# Nanobody variants against the regulatory protein HpaA

Target, the 4-hydroxyphenylacetate catabolism regulatory protein HpaA from Flavobacteriaceae (possibly one domain): MNIPFFDLKPNNIQLLKPIFENLIEESKLNDNLGEKSIVSGVNYLLLHLTRMANDLKKNIKPKPTTTLEFSKLVGTTISQNLTVKDYADQLHLTVEKLNELCKENYGQNPKNIILEKKITEAKRLLYFTDLSIKEIAFQLGFEDSSYFSRIFKLKTNLSPSDFKSTR

Starting nanobody: QVQLQESGGGLVQAGGSLRLSCTTSGFTSSIDAFSWFRQAPGEEREFVGRIKVRSGPTRYADSVKGRFTISRDNAKNTFYLQMNSLKTEDTAVYYCAALEIRFVDLYWGQGTQVTVSS

Predicted structure:
Amino acid sequence: MNIPFFDLKPNNIQLLKPIFENLIEESKLNDNLGEKSIVSGVNYLLLHLTRMANDLKKNIKPKPTTTLEFSKLVGTTISQNLTVKDYADQLHLTVEKLNELCKENYGQNPKNIILEKKITEAKRLLYFTDLSIKEIAFQLGFEDSSYFSRIFKLKTNLSPSDFKSTR
Amino acid sequence: QVQLQESGGGLVQAGGSLRLSCTTSGFTSSIDAFSWFRQAPGEEREFVGRIKVRSGPTRYADSVKGRFTISRDNAKNTFYLQMNSLKTEDTAVYYCAALEIRFVDLYWGQGTQVTVSS
């Protein structure tokens, strides 16, 4: 979020208030759909807040740091299996400079940052899809499922199979 | 954030029974499932069983099927692991965990020791 605060006008409050009230009522229901309904409603609320903020500050665009741009780019393109060089090129950096910035700002090299985001995506695929371990490893660009499983376990302390069992 | 606290561990003879409790508190609206894991000294943490918050079958590891049962008491925000026909290889620290759906991540309790003597 690039916009921490903005003033709400009465019209904005009139729009937002029913959304909040509906979320409160959903939290009281204790049924199968309540939790998912709250998550959906929060996402809807966030989209409305983003729209209102954009309308108020259309010409104000904070300049993101290069490492924040890298992190966001990796997250949105994780399924494309891009290399460190690919990301450096898109950011108009040398690989050497990207390494320096990531070490300085995150204490990690860019390859490890990409790997961590791959593990986060793997958790999502294990939970939300019926893809096999081999299919997930392939989609995320791992050479084989044995390597994927070892890295997944190193990063999460559970094998992919054990993680899937908590689903 | 959700918080989890195990209790009910202790020393029990082989063939005996023990019931573990996991009390939940804090923010729980995004929790999809509760699980039991165990870890013996020098070994990796091992799945024991899982119960869904809403609906769905309860799952168990093959090594405990027929001997262990997971149940819930929604009024007390507590879920249980009933362990019957205990064996010495069931000796471990038992952890409860909650699967948070928004980030697809596990939150862990501190663990409770179960020791099964021959």

The target site comprised helical residues K123, R124, Y127, F128, K153 and D162 through T166, plus loop residues N157, L158 and R167. The nanobody met it with all three CDRs and part of its framework. Numbering is sequential along each chain rather than following an antibody scheme.

All structures and effects were computed rather than measured, by predicting each complex and comparing the interfaces. Each variant was judged against the parent, the best design up to that point.

## S to R at position 55

S55, in CDR2, had no consistent contact with the target. Computed binding was essentially unchanged with R. The longer side chain found no lasting partner either, and the parent was kept.

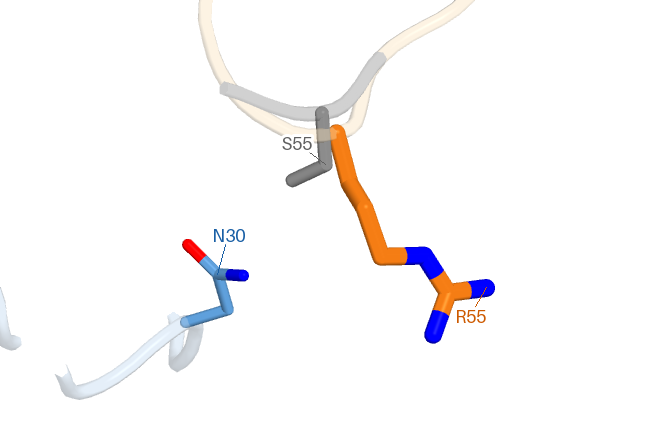
S to R at position 55 near target N30, with the old side chain gray, the new one orange and target residues blue. Throughout, dashed lines are the polar contacts of just the one model drawn; the text goes by what most predictions agree on, which may be fewer bonds.

## D to N at position 32 and K to T at position 52

D32 in CDR1 hydrogen-bonded to target Y127, while K52 in CDR2 grazed Y127 and R167. Computed binding went down, and the variant could not be placed reliably. Neutral N may accept the tyrosine's hydrogen bond less well than D, but neither mutation was tested alone.

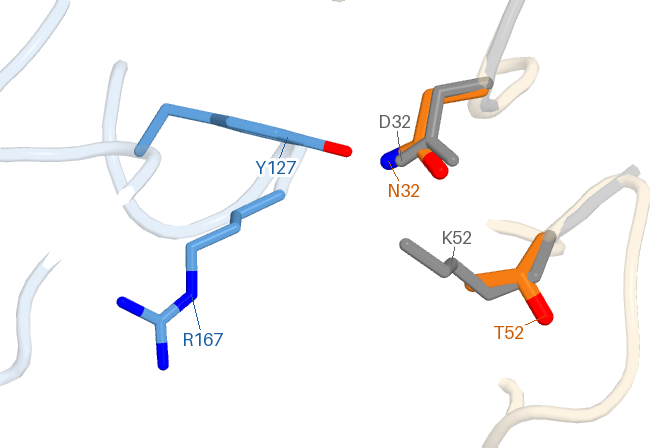
D to N at position 32 and K to T at position 52, with target Y127 and R167.

## S to D at position 35

The small S35 of CDR1 lightly touched target T166. Replacing it with D was expected to hurt. No dependable binding pose emerged, possibly because a carboxylate is costly to bury there.

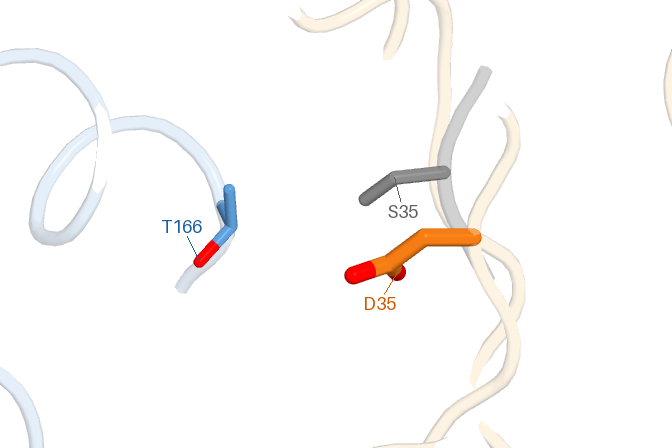
S to D at position 35, with target T166.

## R to Q at position 59 and R to Y at position 102

R59 in CDR2 skimmed target K164, S165 and R167, whereas R102 in CDR3 had no regular partner. Together the mutations lowered computed binding. The pose was uncertain, and the loss could not be assigned to either arginine.

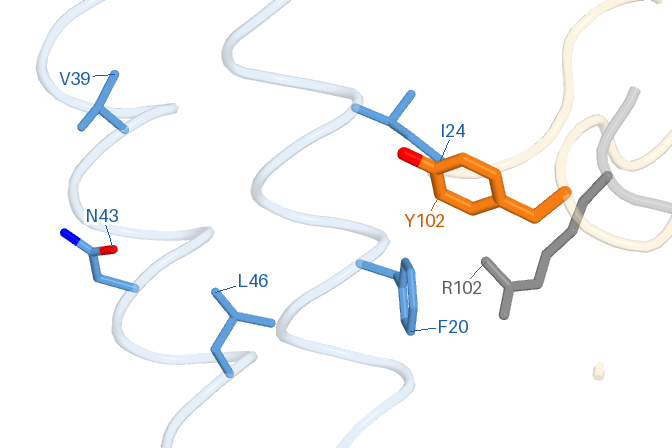
R to Y at position 102, with target F20, I24, V39, N43 and L46.

## R to W at position 59

This mutation put an aromatic side chain where R59 had brushed target K164, S165 and R167. Computed binding fell, with no clear placement of the nanobody. Both variants lacking R59 had lost ground, suggesting that a flexible, positive side chain suited this polar stretch.

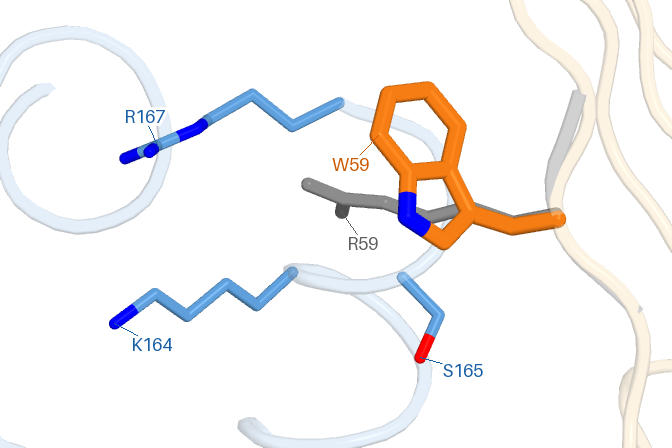
R to W at position 59, with target K164, S165 and R167.

## L to M at position 99

L99 in CDR3 rested against target Y127. With M, computed binding went up, and this variant became the parent. M99 kept Y127 and also reached target F163, although binder R50 stopped packing against R167. The unbranched, flexible methionine probably fitted the two aromatic rings better.

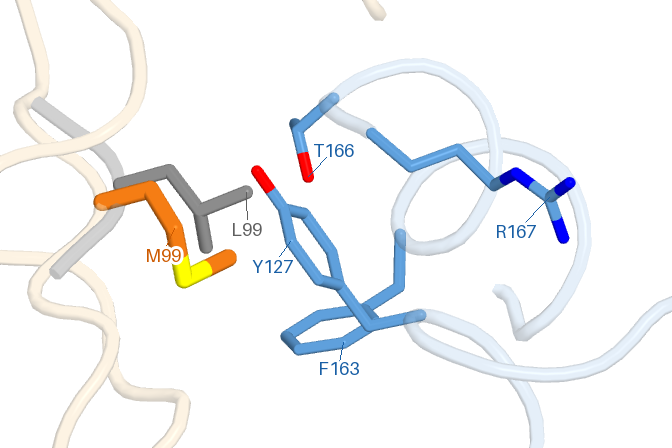
L to M at position 99, with target Y127, F163, T166 and R167.

## L to N at position 106

In the new parent, L106 of CDR3 lay against target F163 and T166. The mutation was expected to hurt badly, and it left no trustworthy pose. N is close to L in size but polar, so the likely cost was lost hydrophobic packing.

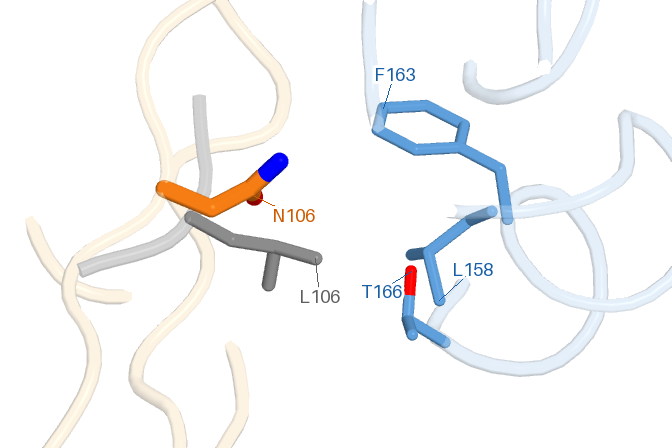
L to N at position 106, with target L158, F163 and T166.

## D to W at position 32 and M to V at position 99

D32 leaned on target Y127 and hydrogen-bonded to it, while M99 spanned Y127 and F163. Computed binding dropped sharply, and the pose was unresolved. W may have crowded the tyrosine, or the shorter V may have fallen short of the rings.

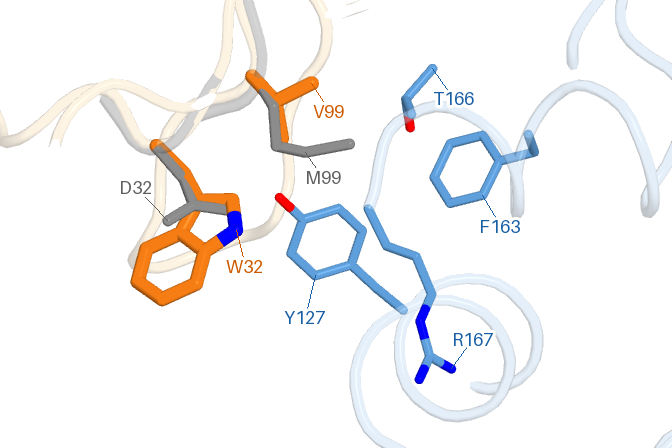
D to W at position 32 and M to V at position 99, with target Y127 and F163.

## R to S at position 50 and M to D at position 99

R50 in CDR2 contacted target T166 and hydrogen-bonded to the R167 backbone, while M99 touched Y127 and F163. This pair sent computed binding far down. With no reliable pose, the cause remained open: S probably lacked the reach of R, and D would put a charge against aromatic rings.

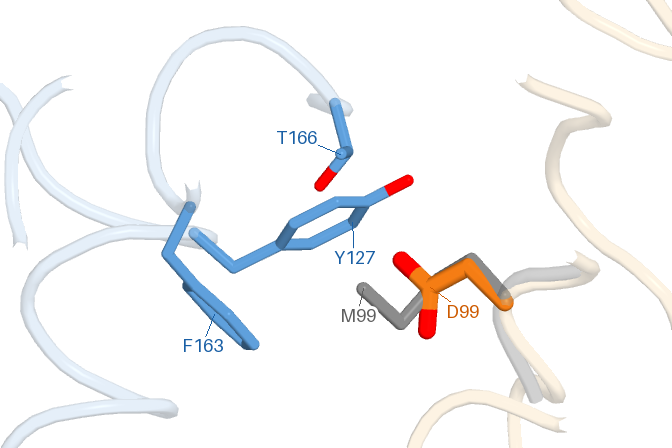
M to D at position 99, with target Y127, F163 and T166.

## D to F at position 32

Here D32, hydrogen-bonded to target Y127, was changed alone. A large fall in computed binding followed, and the complex had no settled arrangement. F cannot make that hydrogen bond. Along with the N and W variants, this suggested a preference for a small, charged acceptor.

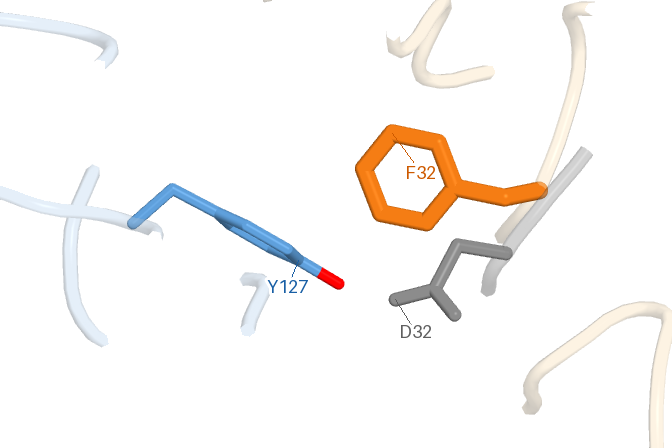
D to F at position 32, with target Y127.

## D to E at position 105

D105 in CDR3 formed a salt bridge with target K123. Lengthening it to E left computed binding about level, so the parent retained D. The bridge survived, though binder I101 lost contact with target F128. Charge seemed to matter more here than exact length.

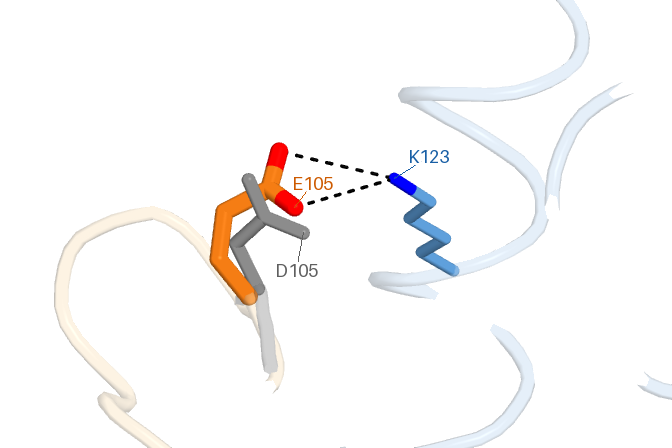
D to E at position 105, with target K123.

## F to I at position 103

F103 sat in CDR3 without a persistent target contact. The change to I was expected to help, and it was carried forward with M99. I103 had no steady partner either, so the contacts did not explain the gain.

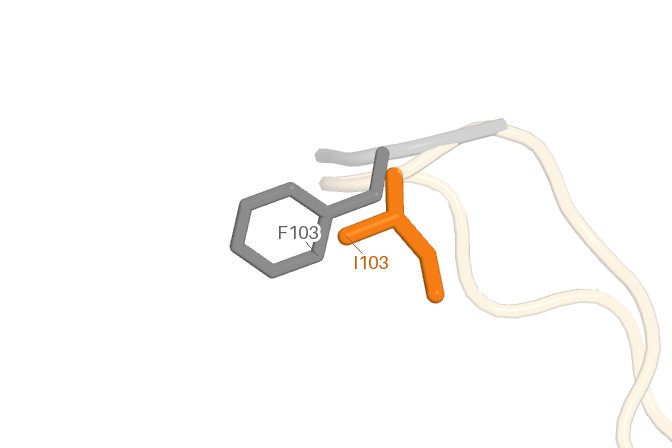
F to I at position 103, with no target residue near enough to draw.

## R to Q at position 50

R50 still lay along target T166 and bonded to the backbone of R167. Computed binding went down steeply with Q. Q50 stayed against T166 but hydrogen-bonded to that residue's backbone instead. A shorter, neutral donor apparently could not replace arginine's reach and charge at the end of the target chain.

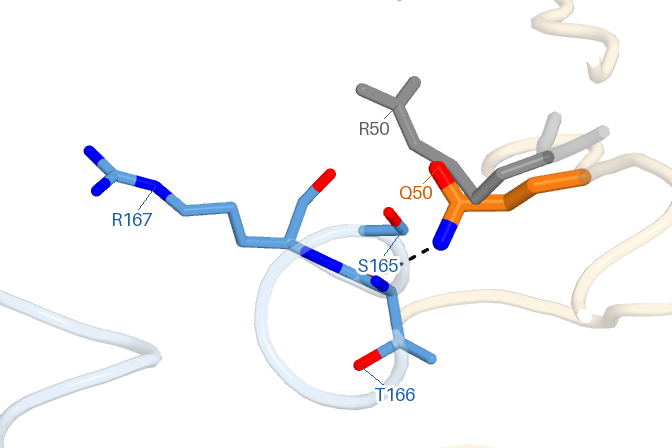
R to Q at position 50, with target S165, T166 and R167.

## M to F at position 99 and D to Y at position 105

M99 contacted target Y127 and F163, and D105 paired with K123. Making both aromatic was expected to hurt greatly, and no credible pose resulted. Y cannot form the salt bridge, and rigid F may fit poorly where M could bend, but their effects were not separated.

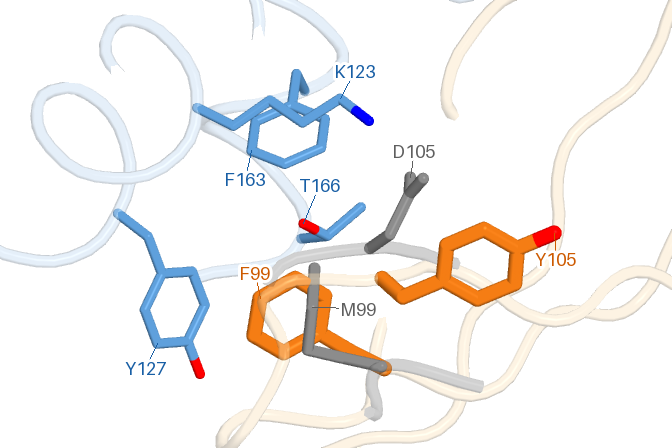
M to F at position 99 and D to Y at position 105, with target K123, Y127 and F163.

## S to H at position 35 and R to L at position 50

S35 just reached target T166, while R50 engaged both T166 and the R167 backbone. The variant's computed binding declined. H35 packed against T166 and hydrogen-bonded to its backbone, and L50 also touched T166. However, the bond to R167 was gone, and binder L106 lost its T166 contact. The new interactions seemingly did not repay those losses.

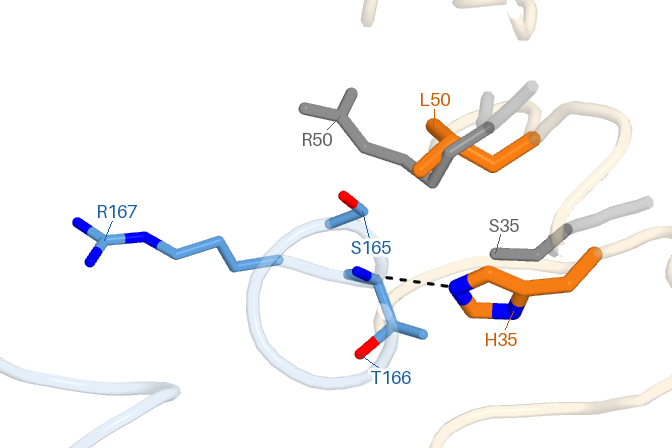
S to H at position 35 and R to L at position 50, with target S165, T166 and R167.

## A to V at position 33 and L to K at position 106

A33 in CDR1 made glancing contact with target Y127 and T166, and L106 sat against T166. Computed binding was much lower, and the nanobody's placement was doubtful. As with N earlier, a polar group at position 106 was a plausible cause, though the bulkier V33 may have contributed.

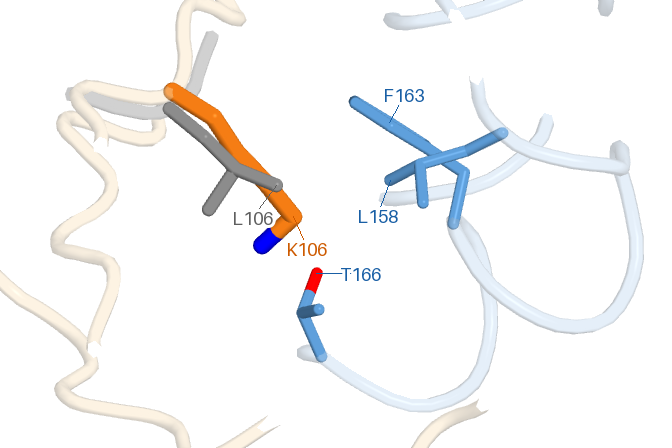
L to K at position 106, with target L158, F163 and T166.

## F to I at position 34 and P to S at position 57

Neither F34 in CDR1 nor P57 in CDR2 touched the target consistently. Computed binding rose, and both mutations passed into the parent. The new residues also lacked stable contacts, but binder K52 gained a hydrogen bond to target Y127, and binder L106 picked up F163. One or both mutations may have shifted the loops into a better fit.

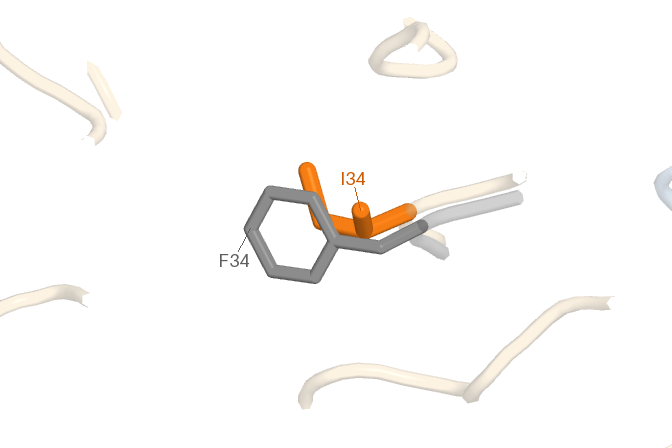
F to I at position 34, with no target residue within drawing distance.

## S to R at position 35 and K to E at position 52

S35 grazed target T166, and K52 now hydrogen-bonded to Y127. These mutations cut computed binding heavily, leaving the pose undefined. R may have been too large for position 35, and the charge reversal may have disrupted the bond to Y127.

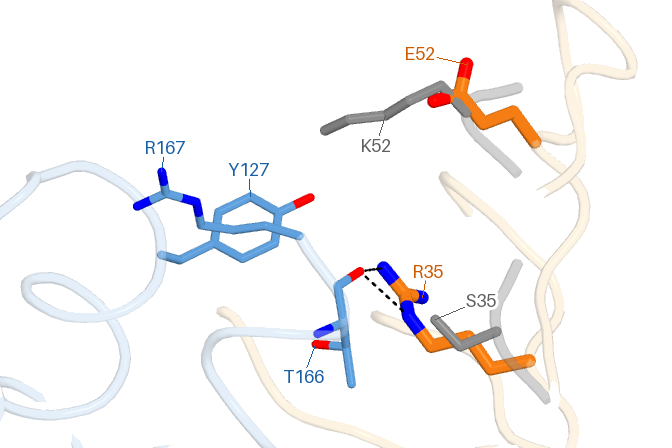
S to R at position 35 and K to E at position 52, with target Y127, T166 and R167.

## The final design

The best-ranked sequence was: QVQLQESGGGLVQAGGSLRLSCTTSGFTSSIDAISWFRQAPGEEREFVGRIKVRSGSTRYADSVKGRFTISRDNAKNTFYLQMNSLKTEDTAVYYCAAMEIRIVDLYWGQGTQVTVSS

It carried F to I at position 34, P to S at position 57, L to M at position 99 and F to I at position 103. Its computed binding was far above that of the start, and its interface was predicted with moderate confidence.

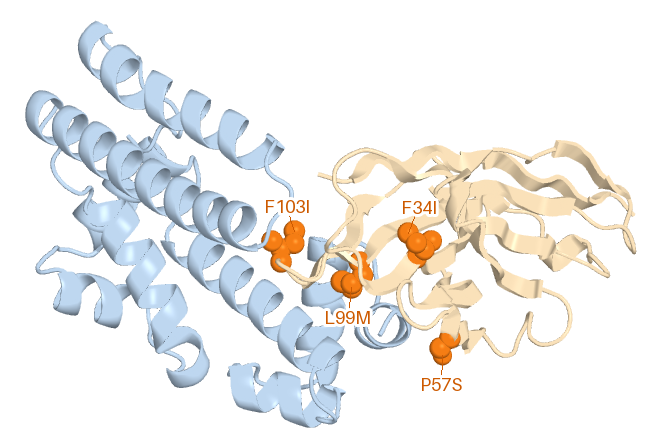
The final complex, with the target pale blue, the binder pale orange and the mutated side chains as orange spheres.

## What HpaA wants from a binder

The predictions favored nonaromatic, hydrophobic CDR3 side chains over the target's aromatic patch: M99 on Y127 and F163, I101 and V104 on Y127 and F128, and L106 on F163 and T166. Framework residues extended this surface, with F37 and W108 on target L158 and F47 along D162, S165 and T166.

Around that core, they favored well-placed charged residues. Binder D32 and K52 hydrogen-bonded to target Y127, and binder R50 and R59 reached the target backbone at R167 and S165, respectively. Either D or E at position 105 paired with target K123, and framework E44 paired with K153. Positions without steady contacts also mattered, with I103 and the I34 and S57 pair preferred.

The clearest things to avoid, from single mutations, were F at position 32, D at 35, Q at 50, W at 59 and N at 106. Paired mutations argued less directly against bulk at position 35, replacing K52 or M99, and removing the acid at 105.